# Shaping a nanobody against a DUF4286 family protein

The target is a DUF4286 family protein from Bacteroidota.

Target sequence: MYIYNVTINIDETIHQEWLVWIENHIREMLATGRFLSARLIQVLVEEETGGVTYSIQYTADSRKSF

Starting nanobody, numbered sequentially along the chain: QVQLVESGGGSVQAGGSLRLSCAASGSSVSNLIVGWYRQAPGKQRELVAAIFDDGTTHYADFVKGRFTISRDNAKNTVYLQMNSLKPEDTAVYYCKAYDHDAYYIGGRGDYWGQGTQVTVSS

The predicted pose of the binder on its target:
């Protein structure tokens, strides 16, 4: 089992719009059949620029070239 | 990795116009969310405008129709057209990209440019 991760700090003023966008993006990623599951996780850290930090994680059975 | 280079800053009198450019490399801007931010001395960075990969745009309330964000896919560049500039717009302007496809490398998917100074005199 493999986990692919990207961490994004999103500005507070576009946070709600981004949440709608990212849920659709994750749905599209899962629809490709490349991943078994996905998680959107808030990372509890303070960044100098503010905002909210998320980890987006996909699980897969095998490591594939993308 | 995505790299961003801002340009187009400078000094202008109140009421004037400037166009900022954010040239990207390492990924197509058509696949990125890109935002313009500004930071005045002693202030926190604040969002000015953002453009999503589908072309949807967002503007901060203080913009009041004076600025326009746009994208040129052929030049892999995002612009901020700033009109009717006021002394209050004086700040360093930064672009930031959000690359959600960076999951294949891992780590951070958001990247900042170096910033470009905008100075508006009365």
């Amino acid at each position: 089992m493999y986990i692919y991760n990207v961490t994004i700090n999103i500005d507070e003023t576009i946070h709600q719009e981004w949440l709608v966008w990212i849920e659709n993006h994750i749905r599209e990623m899962l629809a490709t059949g490349r991943f078994l599951s996905a998680r959107l996780i808030q990372v509890l850290v303070e960044e100098e620029t503010g905002g909210v930090t998320y980890s987006i994680q996909y699980t897969a059975d095998s490591r594939k070239s993308f | 990795q995505v790299q961003l280079v801002e340009s187009g800053g400078g000094s202008v009198q109140a009421g004037g116009s400037l166009r900022l450019s954010c040239a990207a490399s390492g990924s197509s801007v058509s696949n990125l969310i890109v935002g313009w931010y500004r930071q005045a001395p002693g202030k926190q960075r604040e969002l000015v405008a953002a453009i999503f990969d589908d072309g949807t745009t967002h503007y901060a309330d203080f913009v009041k129709g004076r600025f326009t964000i746009s994208r040129d896919n052929a030049k892999n560049t995002v612009y901020l057209q700033m009109n009717s500039l006021k002394p209050e717009d004086t700040a360093v302007y930064y672009c930031k990209a959000y690359d959600h496809d960076a999951y294949y490398i891992g780590g951070r998917g958001d990247y900042w440019g170096q910033g470009t100074q905008v100075t508006v005199s009365s």

All structures here are computed, and the effect of each substitution is inferred from those predictions rather than measured.

## The CDR loops along the target's helix and strands

Problem: What happens with I to V at position 33 in the binder's CDR1, together with G to F at position 107 in CDR3?

Solution: Predicted affinity is far lower, so the starting design remains the parent sequence, the best so far and the base for the next step. In the parent, binder I33 rests against target W21, and binder G107 forms a backbone hydrogen bond with target T7. The variant cannot be placed reliably, and neither substitution can be blamed alone.

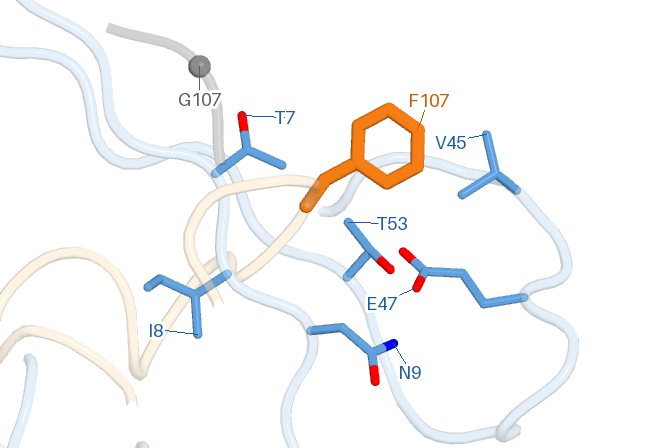
G to F at position 107, overlaid on the parent's pose near target T7, N9 and E47, with the old side chain gray, the new one orange and target residues blue. The close-ups each come from a single predicted structure, whose polar contacts are dashed; a bond that most other predictions lack is treated as absent in the text.

Problem: How does T to R at position 56, in CDR2, fare?

Solution: It comes out ahead in the prediction and joins the parent sequence. Threonine has no consistent target contact, whereas the longer arginine grazes E17 and W21 on the target's helix. Binder H100 also gains contact with target I22. A positive charge near the acidic E17 may help, though such light contact is thin evidence.

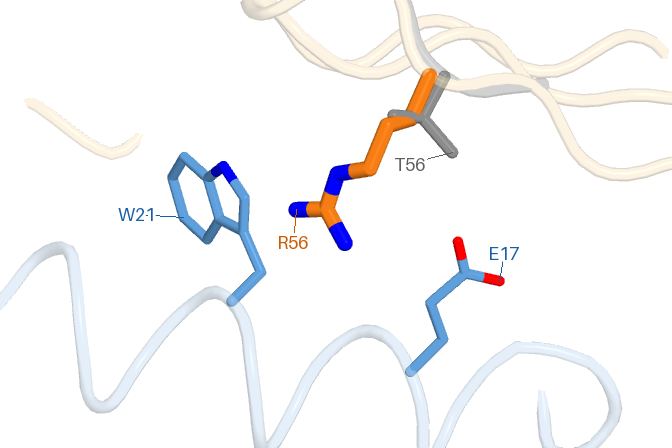
T to R at position 56, beside target E17 and W21.

Problem: What does Y to K at position 104, in CDR3, do?

Solution: Predicted affinity is essentially unchanged, and the parent sequence stays. Neither the aromatic ring nor the charged lysine steadily engages the target in this comparison, which may explain the indifference.

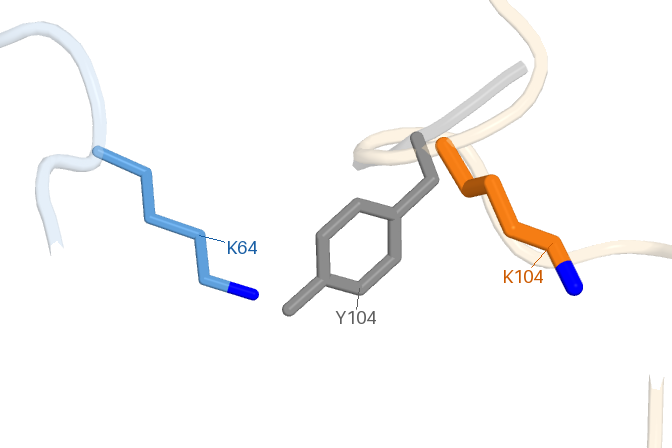
Y to K at position 104, near target K64.

Problem: What about Y to F at position 104 combined with G to H at position 107?

Solution: The pair is strongly disfavored by the calculation and is dropped. Position 104 has no stable contact either way. Binder G107 makes backbone hydrogen bonds to target N5 and T7, while histidine keeps only the one to T7. A side chain here may disturb the close backbone pairing, although this step does not isolate it.

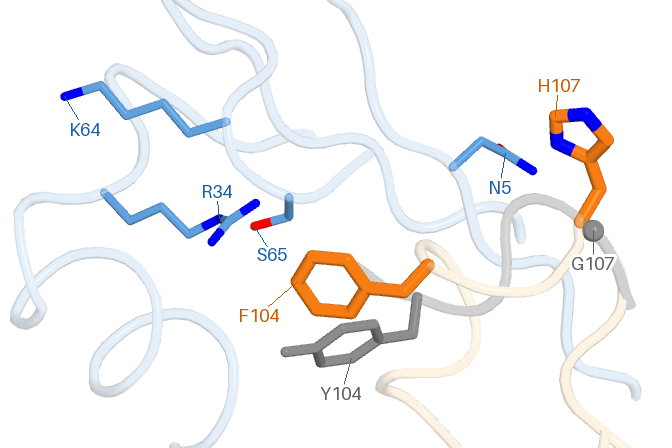
G to H at position 107 and Y to F at position 104, with target N5, R34 and K64.

## CDR3 around the target's I8 and N9

Problem: How does the design respond to Y to L at position 98, near the start of CDR3?

Solution: The substitution is expected to enhance affinity and is carried forward. Tyrosine lies against target I8 and I10, and leucine against I8 alone. Binder H100 also loses contact with target I22, and binder D110 with target I8. These losses do not explain the gain, but a compact aliphatic side chain may fit this hydrophobic strand more comfortably.

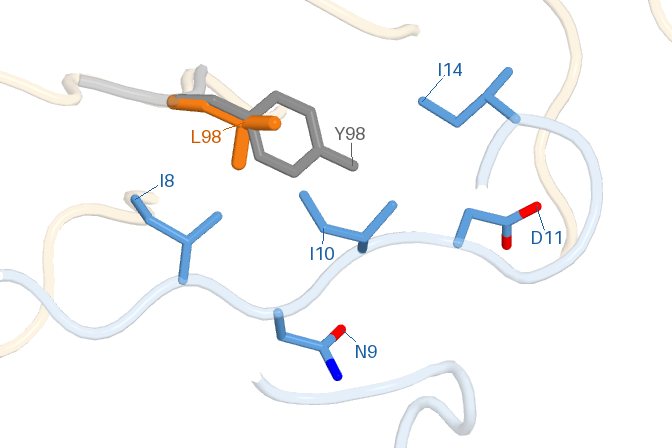
Y to L at position 98, facing target I8, N9 and I10.

Problem: What follows from D to Q at position 110, at the other end of CDR3?

Solution: It is predicted to weaken binding, so aspartate stays. Glutamine keeps the hydrogen bond to the backbone of target N9, adds packing there and removes a negative charge close to target E47. However, binder K96 loses a hydrogen bond to target N9, and binder R108 comes away from target T7. The aspartate may help position these positively charged residues.

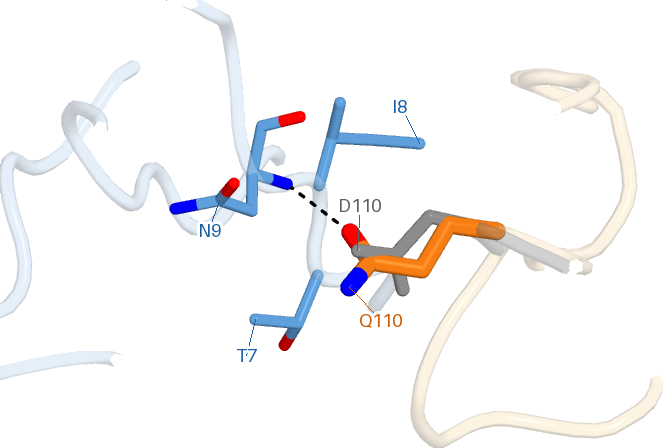
D to Q at position 110, alongside target T7, I8 and N9.

Problem: What is the effect of H to Y at position 100, in CDR3?

Solution: The variant comes out far behind in the prediction. Histidine nestles among target I8, W18, W21 and H25 and hydrogen bonds to W18. Tyrosine keeps the other contacts but loses both the packing and the bond with W18. The site seems to suit histidine's smaller ring and the placement of its nitrogens.

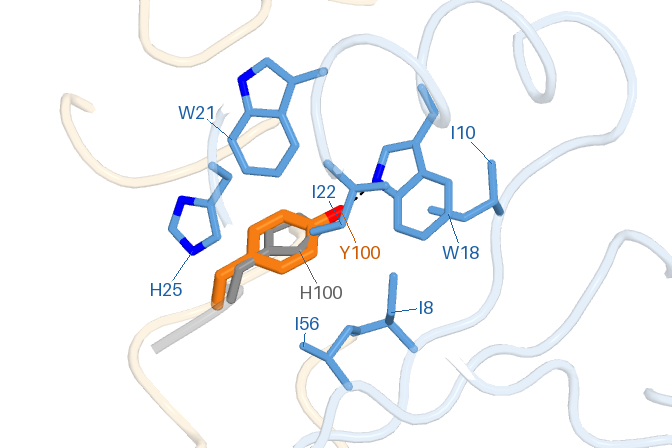
H to Y at position 100, among target I8, W18, W21 and H25.

## The helix-facing loops and the CDR3 tip

Problem: Does D to N at position 54, in CDR2, make a difference?

Solution: The calculation puts it about level with the parent sequence, which is retained. Neither residue holds a contact with the target. Binder R56 gains a salt bridge to target E17, perhaps because a nearby negative charge is gone, but this brings no clear benefit.

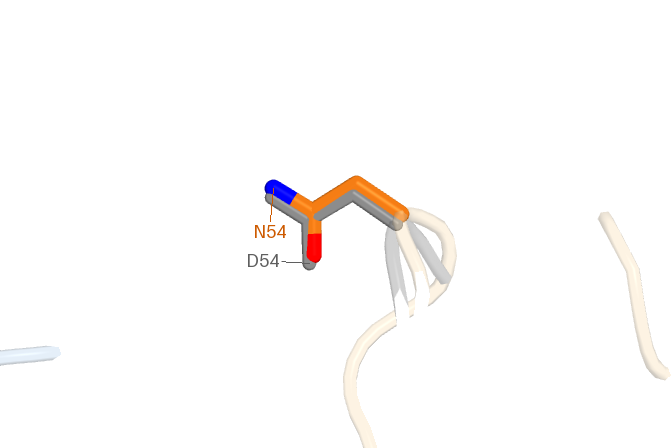
D to N at position 54, with no target residue close enough to draw.

Problem: How do D to Q at position 99 and Y to F at position 103, both in CDR3, perform together?

Solution: Predicted affinity is lower, and neither is kept. Position 99 only brushes target V6 and I8 in both designs. Binder Y103 sits against target Y4, R34, F35 and K64, while phenylalanine, lacking the hydroxyl, meets the more hydrophobic set of Y4, N5, M29, F35, Y58 and F66. The contacts offer no clear reason for the decline, which could come from either substitution.

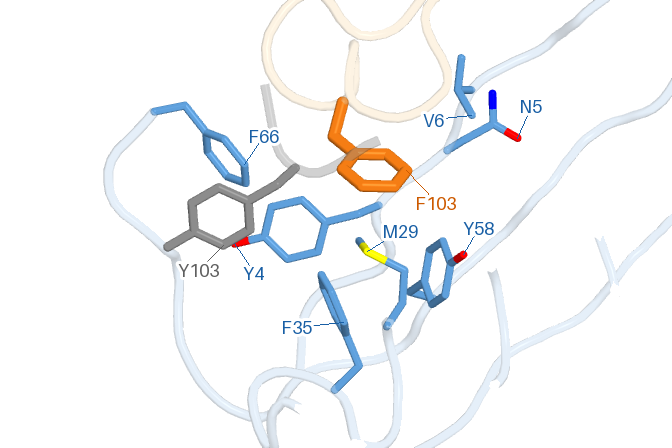
Y to F at position 103, with target Y4, M29, F35, Y58 and F66.

Problem: What comes of I to F at position 33 with Y to M at position 103?

Solution: The combination is expected to reduce affinity and is set aside. Position 33 trades target W21 for I14. Methionine keeps target Y4 and F35 but exchanges R34 and K64 for V6, M29 and Y58. Meanwhile, binder H100 leaves target I8 and W18, touches M29 and hydrogen bonds to target H25 and Y58. That rearrangement may be the cost, though it cannot be assigned to one substitution.

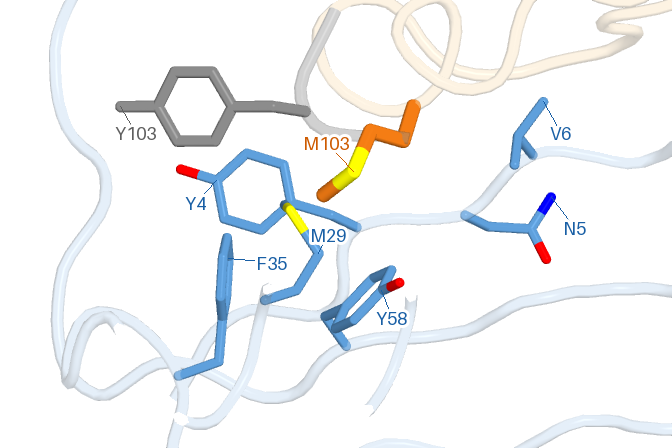
Y to M at position 103, with the parent overlaid on the new pose near target Y4, V6, M29 and F35.

## The paired backbones and the CDR2 aromatic patch

Problem: What does G to Y at position 107 do on its own?

Solution: It is disfavored by the calculation. Glycine's backbone hydrogen bond to target T7 disappears, and tyrosine only skims target N5, V6 and T7. A new hydrogen bond from binder Y103 to target R34 and packing of binder D110 against target N9 do not compensate. Together with the earlier paired substitutions, this suggests that rings fit poorly where the backbones meet.

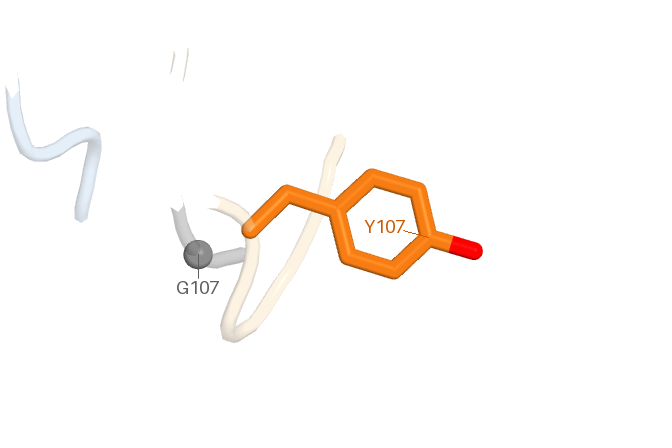
G to Y at position 107, with no target residue within drawing distance.

Problem: Where does F to T at position 52 in CDR2, plus Y to F at position 104, leave the design?

Solution: Predicted affinity falls sharply, and the parent sequence stands. Binder F52 lies against target E17 and W21, contacts that the small, polar threonine does not maintain. Position 104 loses its contact with target F66, and binder H100 swaps target H25 for I22. Losing the ring against the helix is a plausible cause, but the two substitutions are not separated here.

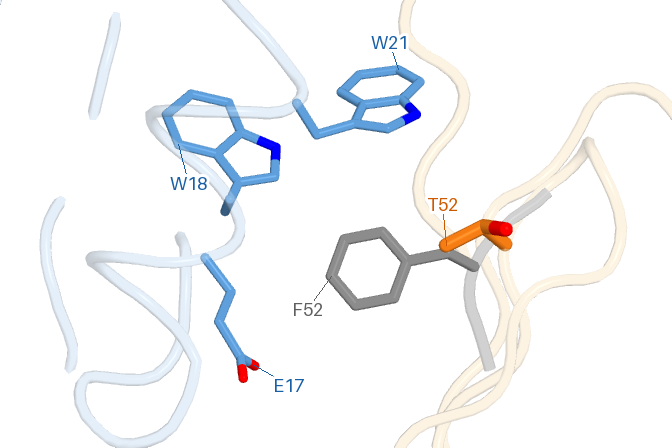
F to T at position 52, opposite target E17, W18 and W21.

Problem: How is G to S at position 109, in CDR3, received?

Solution: The prediction is roughly a tie, so glycine remains. Serine preserves the backbone hydrogen bond to target T7, although binder Y104 loses touch with target F66. There appears to be room for a very small side chain.

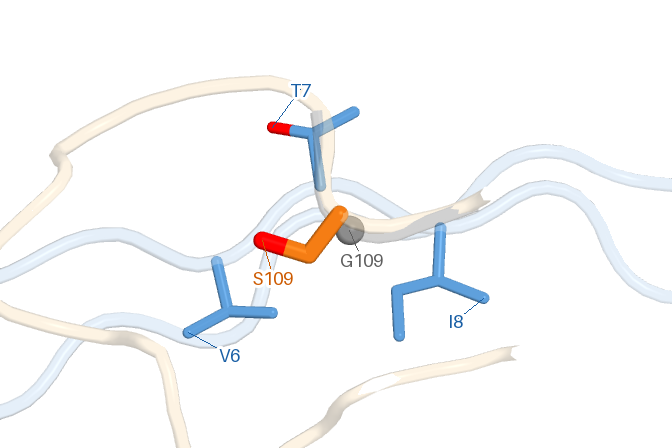
G to S at position 109, next to target V6, T7 and I8.

Problem: What happens with F to Y at position 52?

Solution: This is predicted to weaken binding greatly. Phenylalanine packs against target E17 and W21, whereas the tyrosine variant has no trustworthy placement from which to read contacts. Only a hydroxyl is added, so the site may lack either the space or a hydrogen bonding partner for it.

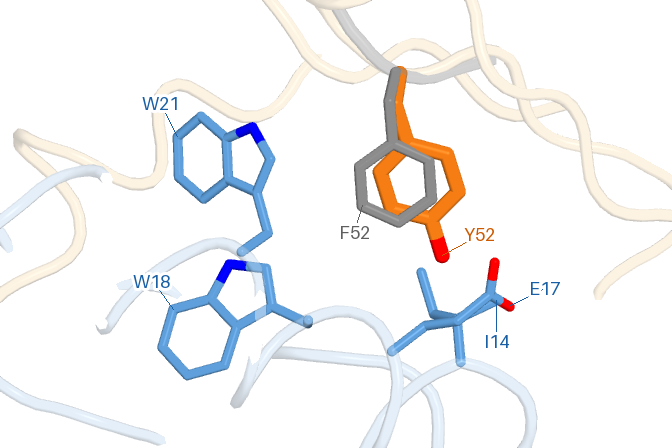
F to Y at position 52, overlaid on the parent's pose by target I14, E17, W18 and W21.

Problem: And G to N at position 109?

Solution: The calculation strongly disfavors it. Asparagine retains the backbone bond to target T7 and adds packing against V6 and I8, but the binder shifts. Binder H58 loses its hydrogen bond to target E17, and binder Y103 and Y104 part from target F35 and F66, respectively. Unlike serine, asparagine may be too large to fit without moving the rest of the interface.

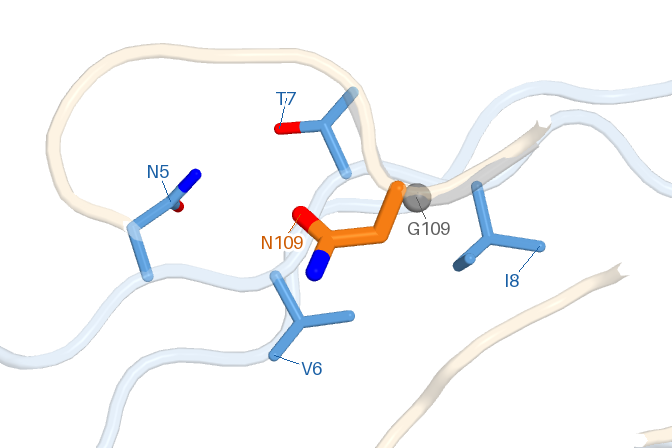
G to N at position 109, along target N5, V6, T7 and I8.

## Charged side chains and the target's aromatic residues

Problem: What is the result of D to S at position 110?

Solution: Predicted affinity is much lower. Serine keeps the hydrogen bond to the backbone of target N9, and binder H100 gains target I22. However, binder H58 loses its bond to target E17, and binder R108 its packing on target T7. Both neutral replacements cost that R108 contact, suggesting that aspartate's organizing role outweighs any repulsion from target E47.

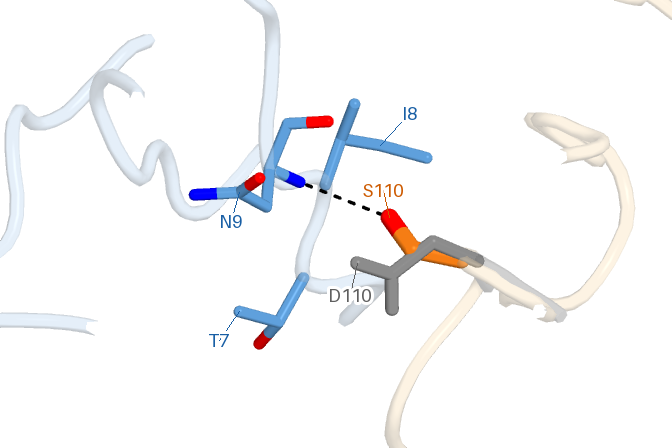
D to S at position 110, beside target T7, I8 and N9.

Problem: How does R to L at position 108, in CDR3, compare with the parent sequence?

Solution: It is expected to reduce affinity substantially. Arginine lies along target T7 and forms a salt bridge with target E47, while the uncharged leucine merely grazes V6 and T7. Binder K96 also loses a hydrogen bond to target N9. Binder R56 gains a salt bridge to target E17 and binder D110 gains packing on target I8 and N9, but these apparently cannot replace arginine's reach and charge.

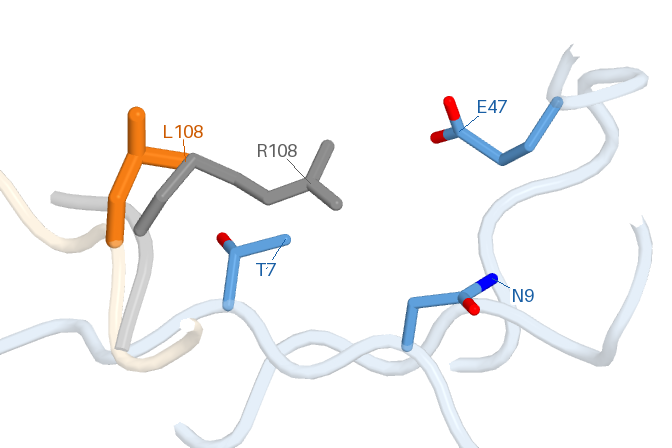
R to L at position 108, with target T7, N9 and E47.

Problem: What do D to T at position 53, in CDR2, and Y to M at position 103 do together?

Solution: The pair is favored by the calculation and enters the parent sequence. Threonine keeps aspartate's hydrogen bond and packing with target W21, without the charge. Methionine holds target Y4 and F35 and exchanges R34 and K64 for F66. Binder F52 also gains contact with target I14 and W18. Less polar side chains may suit these aromatic surfaces, but neither substitution earns the credit alone.

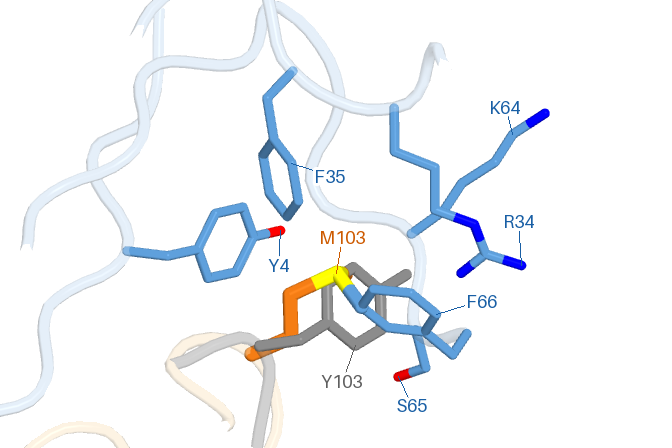
Y to M at position 103, among target Y4, F35, K64 and F66.

## What this target wants from a binder

The best design overall carries T to R at position 56, Y to L at position 98, D to T at position 53 and Y to M at position 103. Its predicted affinity is far higher than the starting design's, and its interface is modelled with confidence.

Final sequence: QVQLVESGGGSVQAGGSLRLSCAASGSSVSNLIVGWYRQAPGKQRELVAAIFTDGRTHYADFVKGRFTISRDNAKNTVYLQMNSLKPEDTAVYYCKALDHDAMYIGGRGDYWGQGTQVTVSS

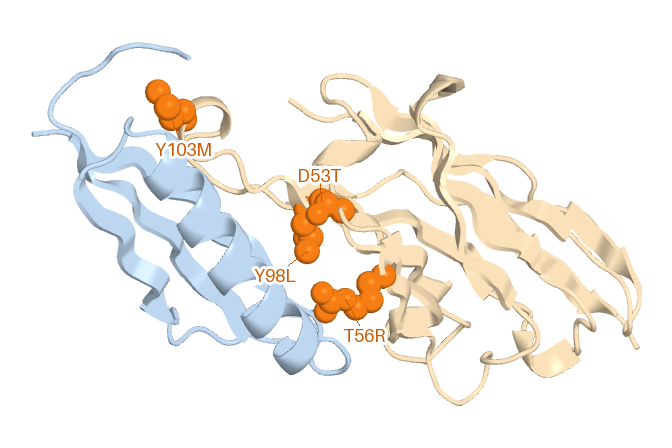
The whole final complex, with the target pale blue, the binder pale orange and side chains that differ from the start as orange spheres.

Along the target's strand, the predictions favor a CDR3 that pairs backbone to backbone with T7. That means glycine at binder position 107 and glycine or serine at 109. They also favor binder R108 for its salt bridge to target E47, aspartate at 110 beside target N9, and leucine over tyrosine at 98 against target I8.

At the helix, the preferred binder residues are F52, a ring with no hydroxyl, and H100, which hydrogen bonds to target W18. Binder I33 and T53 lie against target W21, though neither is tested alone, and arginine is favored over threonine at the peripheral position 56. At the CDR3 tip, methionine at 103 meets the target's aromatic residues, but comes out ahead only in combination with binder T53. The single substitutions at binder positions 54 and 104 matter little.

The predictions argue against adding bulk where the backbones pair, removing the charges at binder positions 108 and 110, or putting tyrosine at 52 or 100. Extra contacts at one position are a poor guide when established contacts elsewhere are lost.